The target is a RimJ/RimL family protein N-acetyltransferase from Deinococcus, or possibly one domain of it.

Target sequence: MTLNPTHLPVPTELVTPRFALRRQQLTDNAVDYDAVMDSQGDLRIWSDSTWPEDTFTLKENAQDLAMHIGEHDRDEAYGFSIFSADQGQFLGSLYVNQVAPFIDNYRTDSQTAERLKQVDARVEYWLRRGVDRAFEMEFLRAVQAWMVEAWWFQRVAFGSRRGMHEQRGRYEAAGMTELAQLIAKEGERRFHFHT

Starting nanobody, numbered sequentially rather than by an antibody scheme: QVQLQESGGGLVQPGGSLRLSCAASGFTFSNYPMRWYRQAPGEEREFVAFILSDGSETNYADSVKGRFTISRDNGKNTLYLQMNSLKPEDTAVYFCVATDRGFARSWGQGTQVTVSS

Predicted structure:
Amino acid sequence: MTLNPTHLPVPTELVTPRFALRRQQLTDNAVDYDAVMDSQGDLRIWSDSTWPEDTFTLKENAQDLAMHIGEHDRDEAYGFSIFSADQGQFLGSLYVNQVAPFIDNYRTDSQTAERLKQVDARVEYWLRRGVDRAFEMEFLRAVQAWMVEAWWFQRVAFGSRRGMHEQRGRYEAAGMTELAQLIAKEGERRFHFHT
Amino acid sequence: QVQLQESGGGLVQPGGSLRLSCAASGFTFSNYPMRWYRQAPGEEREFVAFILSDGSETNYADSVKGRFTISRDNGKNTLYLQMNSLKPEDTAVYFCVATDRGFARSWGQGTQVTVSS
Repeated sequence: MTLNPTHLPVPTELVTPRFALRRQQLTDNAVDYDAVMDSQGDLRIWSDSTWPEDTFTLKENAQDLAMHIGEHDRDEAYGFSIFSADQGQFLGSLYVNQVAPFIDNYRTDSQTAERLKQVDARVEYWLRRGVDRAFEMEFLRAVQAWMVEAWWFQRVAFGSRRGMHEQRGRYEAAGMTELAQLIAKEGERRFHFHT
Repeated sequence: QVQLQESGGGLVQPGGSLRLSCAASGFTFSNYPMRWYRQAPGEEREFVAFILSDGSETNYADSVKGRFTISRDNGKNTLYLQMNSLKPEDTAVYFCVATDRGFARSWGQGTQVTVSS
């Protein structure tokens, strides 16, 4: 399964006066890990899981990055590191992911599945603890524009998990509406799609 | 199709032992770090143990450290959890998971472990 069946050029960067995105690299591991462990509470909400655990290690993080890089090489998903514009600070990660294989992990009725067929990719991202609210909105609007202007997707949806209430508020402030929700096969976990 | 299938659960007395297995198919098992999670009725899933793709590092939740041992056999595409000195609070459904930044790439169906006197 691929995001790029026609082998179009994959965007390599997004550069603005405030921040830059570029493809994840294994040499990002130390700064990525530091940001992850500095943002544990927010990331447990983002992932809707116990990750990152207090015992999460630098070596574990390197395996996650290696997996993302391999997927990027195969057009299965795309992962980007986010930096401040002066590139002195690592700020988080952004992922462009497939929809269809993701749905298989959830209970999905036929109406929801039909609505999600119009979505070519889902985008998720996190920003490390401490970035201000104005930056978060500026980042989101720039990513929205980038997905429209630089990528071949007809429609992209932004993802969020059950506890990410503020993030859904930001999606709505950026002019998006909720297209669909997925409900976990067990428990109370949900995944929301905004477009 | 990615599949994870747990086995080895059952009813055991406090202080007893069980060995869980997780058979993996449909993906390159040796490329993935693996975790065990557990879920008691009415509770959220909780982390139990972690192992790197090559088996070179492991980590455990404090509540099981010293009692449980995670291992893997990449030649057999199988993950294991040896559980010793079991306590009633270990009662739960146990799941093996291939994970990436907390995202479950695949979940097993789970195997019930019940520890009661």

All structures and outcomes here are computed predictions, and none has been tested in the lab.

What happens when R101H and R105I are made together in the binder's CDR3? In the starting design, our first parent, R101 forms a salt bridge with the target's D32, hydrogen bonds to N61 and Y95, and lies against W51, D64 and H68. R105 pairs with the target's E71.

Prediction: The pair is expected to reduce affinity. The model cannot place the nanobody reliably, so there are no new contacts to read. Losing two positive charges that face acidic residues is a plausible cause, though the two effects cannot be separated.

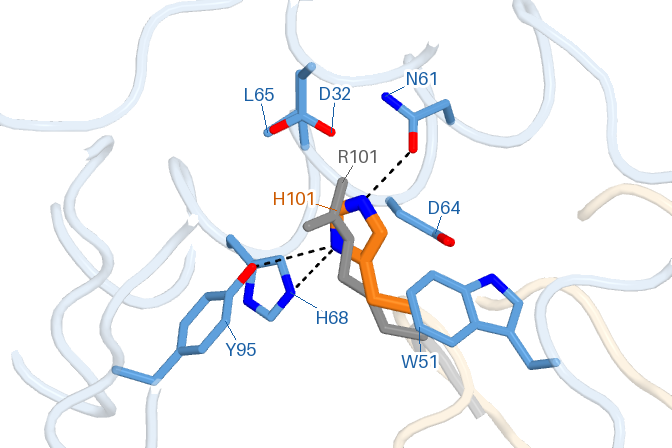
R101H, with the old side chain in gray, the new one in orange, and target residues including D32, W51, N61 and Y95 in blue. Only one of the repeated predictions is pictured each time, with dashes for its possible hydrogen bonds; the discussion ignores those that don't recur across predictions.

How does F103R fare? This CDR3 phenylalanine rests against the target's W46, S47 and R161.

Prediction: The calculation strongly favors it, and this design becomes the parent. Arginine keeps those neighbors, adds Y95 and forms a salt bridge with E124 on a target strand. Its long stem can probably stand in for the ring while its tip reaches an acid, a gain that seems to outweigh repulsion from the target's nearby R122 and R161.

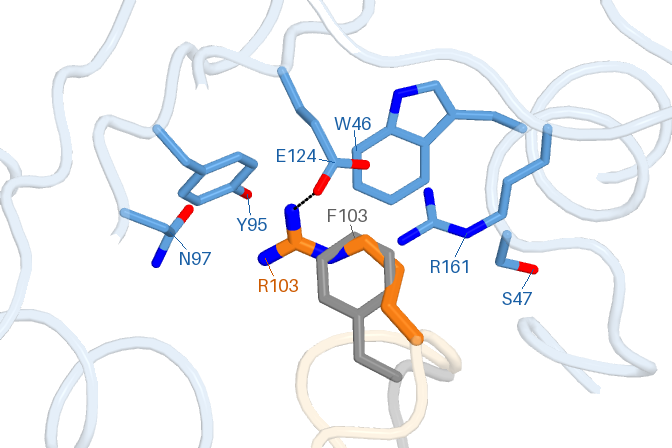
F103R among the target's W46, S47, Y95, E124 and R161.

What about N59L in CDR2 together with G102N in CDR3? The binder's N59 hydrogen bonds to the target's E60 and to both the backbone and side chain of T55. G102 makes a backbone hydrogen bond to the target's S49.

Prediction: These edits are expected to hurt. L59 settles against the target's T57, N102 only grazes R161, and the nanobody shifts, breaking the salt bridge between its E44 and the target's R162. Leucine cannot replace asparagine's side-chain hydrogen bonds, and the loop may need glycine's flexibility. Either edit could be responsible.

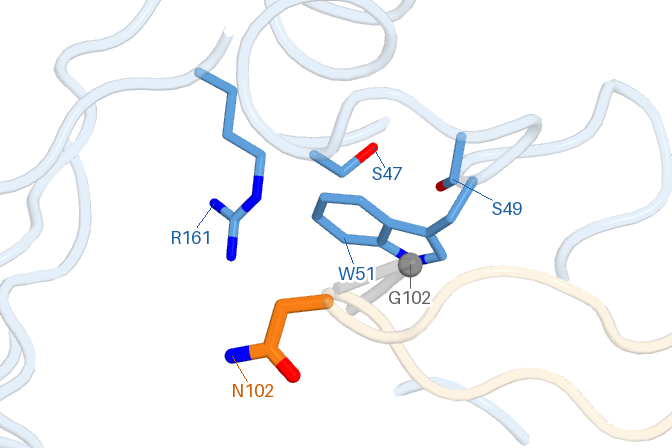
G102N near the target's S47, S49, W51 and R161.

What does S106Y do? This CDR3 serine makes only glancing contact with the target's N105.

Prediction: The edit is expected to enhance affinity, and it is carried forward. Tyrosine also just brushes N105, so its own contacts do not explain the gain. The effect may be indirect, since the binder's F47, E57 and R101 pick up contacts with the target's T50, T57 and W46, respectively.

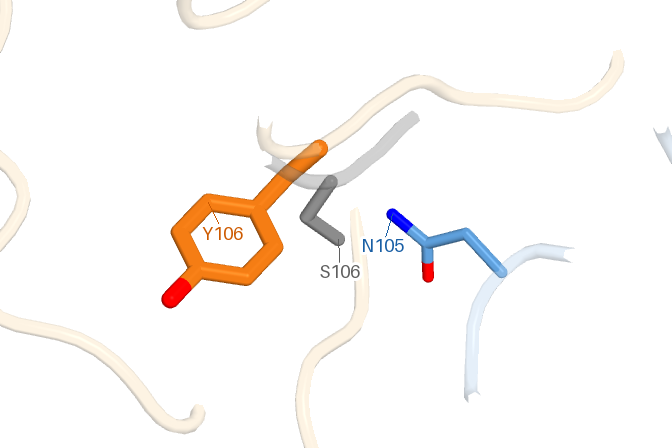
S106Y beside the target's N105.

And Y106M at the same spot? The parent's tyrosine sits at the fringe of the interface, scarcely meeting the target's N105.

Prediction: Methionine is disfavored by the calculation, so tyrosine stays. The light contact with N105 persists, and the binder's N59 even gains a hydrogen bond to the target's E60. A rigid ring may support the loop better than a flexible chain, but the contacts offer no clear reason.

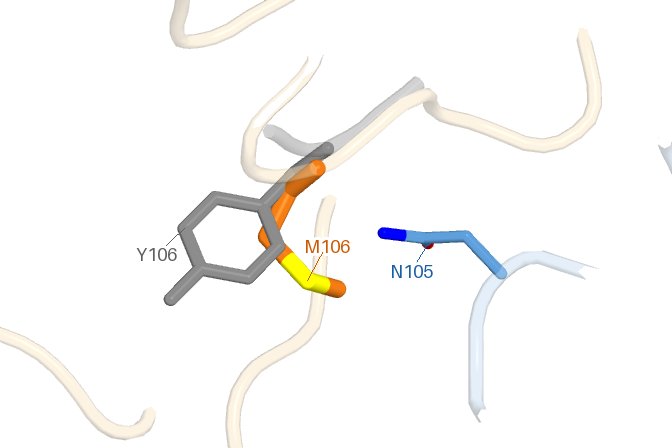
Y106M next to the target's N105.

What follows from L52G in CDR2? The leucine presses against K59, E60 and Q63 on a target helix.

Prediction: A large gain in affinity is expected, making this the new parent. Glycine hardly reaches Q63, but the binder's F50 now lies against that residue, and its N59 hydrogen bonds to the target's T55 backbone and E60. A few contacts go, including the salt bridge from the binder's R35 to the target's E53. Leucine may have been a spacer, keeping its neighbors from settling onto this polar stretch of helix.

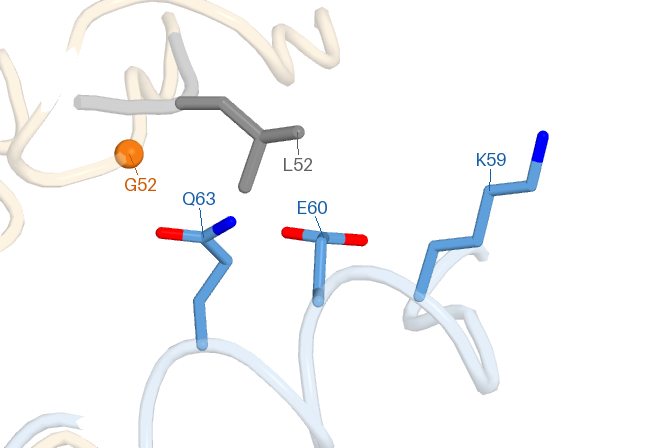
L52G facing the target's K59, E60 and Q63.

How does the design respond to G52L combined with T99M in CDR3? The binder's G52 has little contact with the target's Q63, and T99 just skims the target's M67.

Prediction: The combination is expected to hurt badly. Leucine returns to E60 and Q63, while M99 gets no more hold on M67 than threonine had. The binder's F50 loses the target's Q63, and its P33 loses M67. Given the previous design, renewed crowding at position 52 is the likely cause, although T99M may contribute.

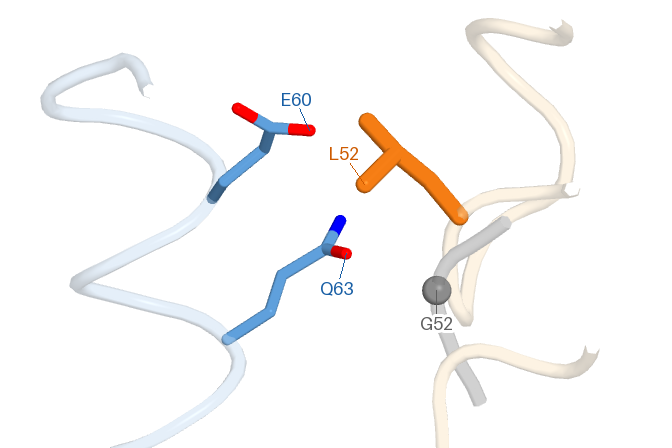
G52L against the target's E60 and Q63.

What is the effect of E57N? This CDR2 glutamate lies along the target's K59 and Q63.

Prediction: The calculation strongly disfavors it, and the parent stands. Asparagine turns to the target's E60 and makes a hydrogen bond there, but the binder's F50 and S53 both lose contact with Q63. Glutamate's length, and perhaps its negative charge near K59, may keep CDR2 seated in a way that one new hydrogen bond cannot.

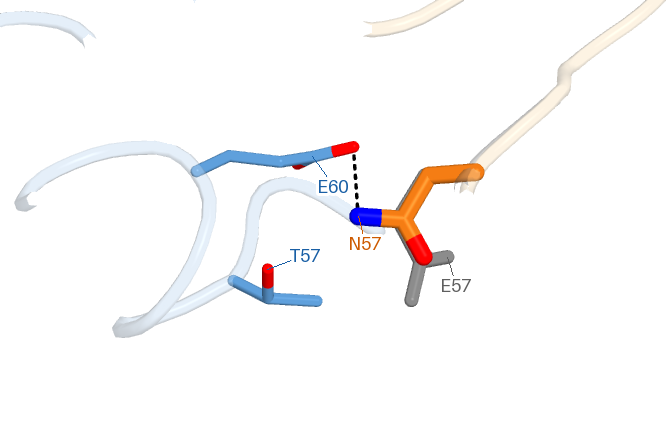
E57N near the target's T57 and E60, with the old binder laid onto the new pose.

Does Y106H change anything? In the current parent, the binder's Y106 leans on the target's P101.

Prediction: Affinity is expected to stay about the same, and tyrosine is retained. Histidine gives up P101 and only brushes the target's N105, so the proline contact appears dispensable. With tyrosine favored over serine and methionine, and histidine matching it, an aromatic ring may be what suits this position.

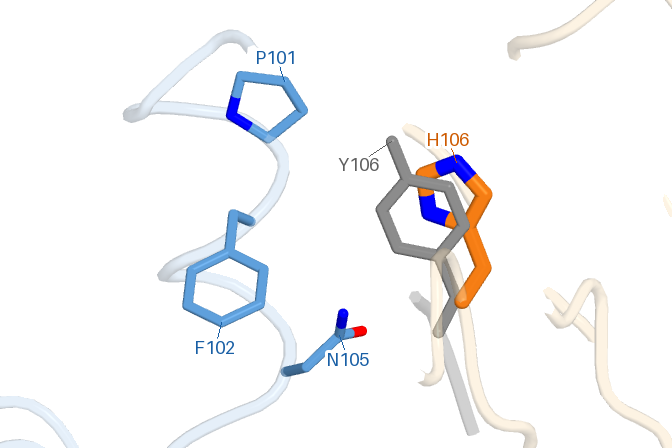
Y106H near the target's P101, F102 and N105.

What comes of R101K, which keeps the positive charge? The binder's arginine pairs with the target's D32, hydrogen bonds to N61 and Y95, and contacts W51, D64 and H68.

Prediction: Lysine is expected to reduce affinity, so arginine remains. K101 holds on to D32, N61, W51 and D64, but loses Y95 and H68. Charge alone seems insufficient. Arginine's broad, flat tip can donate several hydrogen bonds and lie against rings, which lysine's small amino group does less well.

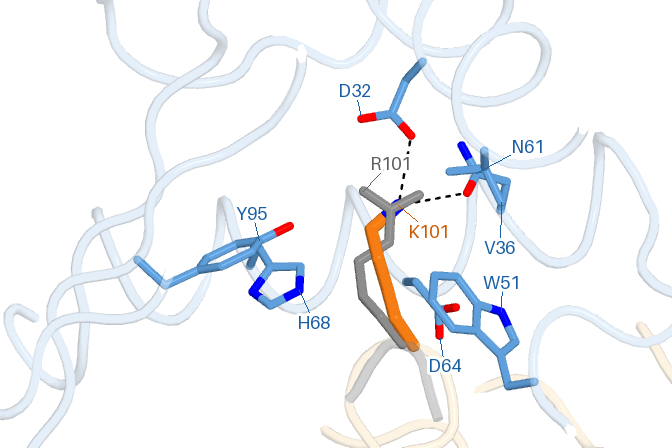
R101K surrounded by the target's D32, W51, N61, D64, H68 and Y95.

How about P33A in CDR1? The proline sits against M67 on a target helix.

Prediction: This edit is disfavored by the calculation and is not kept. Alanine makes no consistent contact with the target. It is probably too short to cover the nonpolar methionine, and it also gives up proline's restraint on the backbone.

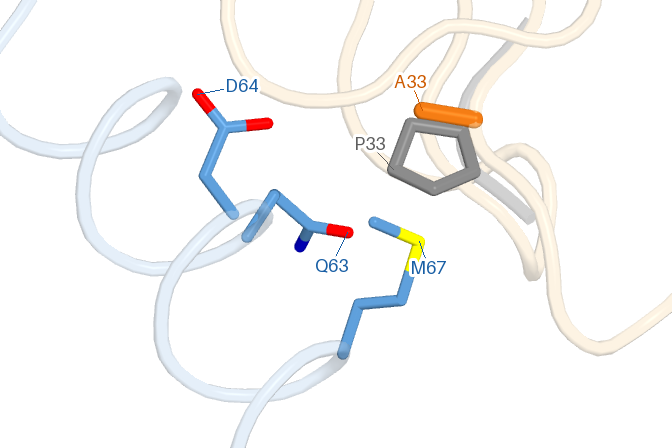
P33A opposite the target's Q63, D64 and M67.

What do P33V and D100T do as a pair? The binder's P33 touches the target's M67. D100, in CDR3, contacts the target's M67 and H68 and hydrogen bonds to H68, with its negative charge close to E71.

Prediction: Together they are expected to help, and both pass into the parent. V33 covers Q63 as well as M67. T100 keeps aspartate's contacts, adds D64 and no longer repels E71. The binder's R35 also gains a salt bridge to the target's D64. Closer packing and relief of repulsion are both reasonable explanations, but neither edit is tested alone.

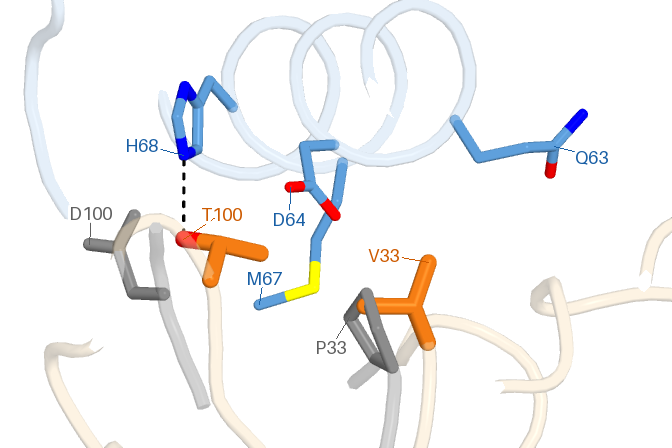
P33V and D100T along the target's Q63, D64, M67 and H68.

What happens with R101F? Here the binder's arginine lies against the target's W46, W51 and H68, with a salt bridge to D32 and a hydrogen bond to N61.

Prediction: Lower affinity is expected, and the parent is unchanged. Phenylalanine finds no lasting contact, and the nanobody moves, separating its E44 from the target's R162. Although rings line this site, it apparently needs a side chain that can also satisfy D32 and N61.

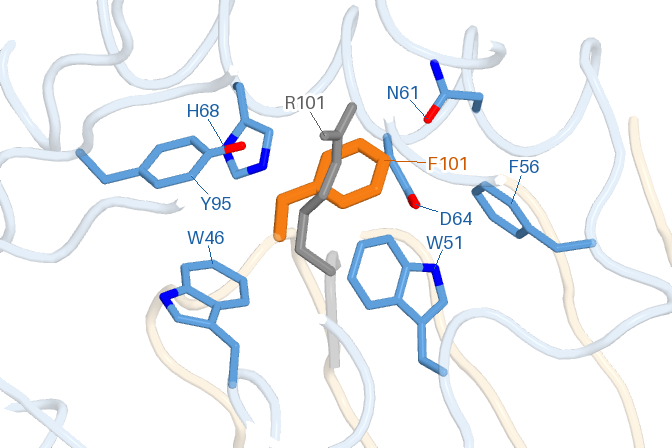
R101F near the target's W46, W51, N61 and H68.

What about V33I, which adds one carbon in CDR1? The valine contacts the target's Q63 and M67.

Prediction: Isoleucine is expected to hurt, so valine stays. It keeps both contacts and also reaches the target's D64. The extra nonpolar bulk may crowd that acid or shield it from water, although the contacts alone do not show why it loses.

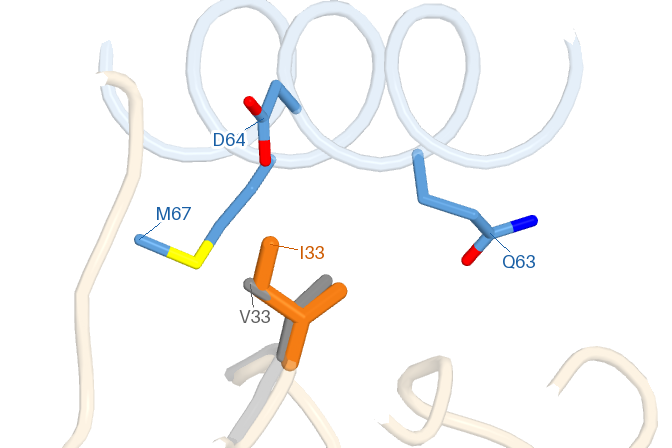
V33I beside the target's Q63, D64 and M67.

How does R101S fare? The parent's arginine links the target's D32 and N61 while touching W46, W51 and H68.

Prediction: The calculation disfavors serine, and arginine is kept. S101 touches W51 and hydrogen bonds to H68, but loses D32, N61 and W46. Like the other replacements tried here, it seems unable to match arginine's combination of reach, charge and hydrogen bonding.

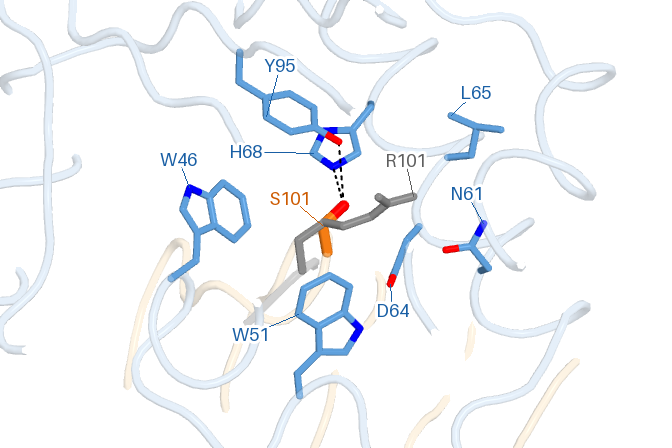
R101S among the target's W46, W51, N61 and H68.

The best design overall carries P33V, L52G, D100T, F103R and S106Y. It is strongly favored over the starting nanobody, and its interface is modelled with confidence.

Final sequence: QVQLQESGGGLVQPGGSLRLSCAASGFTFSNYVMRWYRQAPGEEREFVAFIGSDGSETNYADSVKGRFTISRDNGKNTLYLQMNSLKPEDTAVYFCVATTRGRARYWGQGTQVTVSS

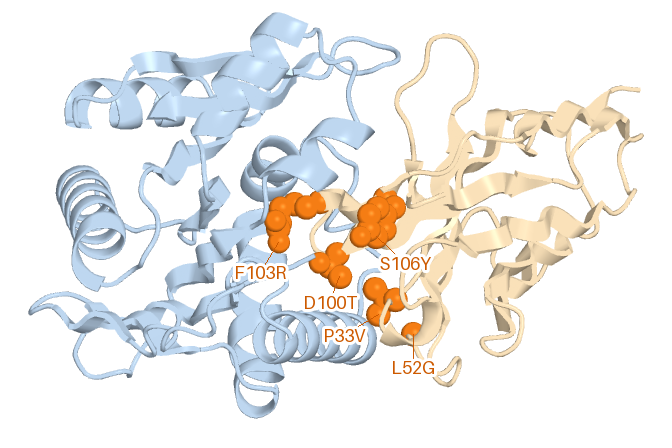
The final complex, with the target in pale blue, the binder in pale orange and the side chains that differ from the start as orange spheres.

So what does this target want from a binder? The predictions favor two CDR3 arginines that pair with acids while lying against aromatic residues. R101 reaches the target's D32 beside W51 and H68, and R103 reaches E124 beside W46 and Y95. The binder's R35, R105 and E44 add salt bridges to the target's E60 and D64, E71, and R162, respectively, though none is tested alone.

Along the target's helical stretch from K59 to E71, the predictions favor a close fit with modest side chains. That means glycine at binder position 52, leaving room for F50, and valine at 33 together with a neutral threonine at 100. They also favor keeping the binder's E57 against the target's K59 and Q63, and an aromatic ring at binder position 106. N59 and G102 look worth preserving, though they are only changed together.

The calculation argues against replacing R101, even with lysine, and against leucine at 52, asparagine at 57, methionine at 106, and alanine or isoleucine at 33. An added contact is no guarantee of better predicted affinity, and here one of the largest expected gains comes from removing a side chain.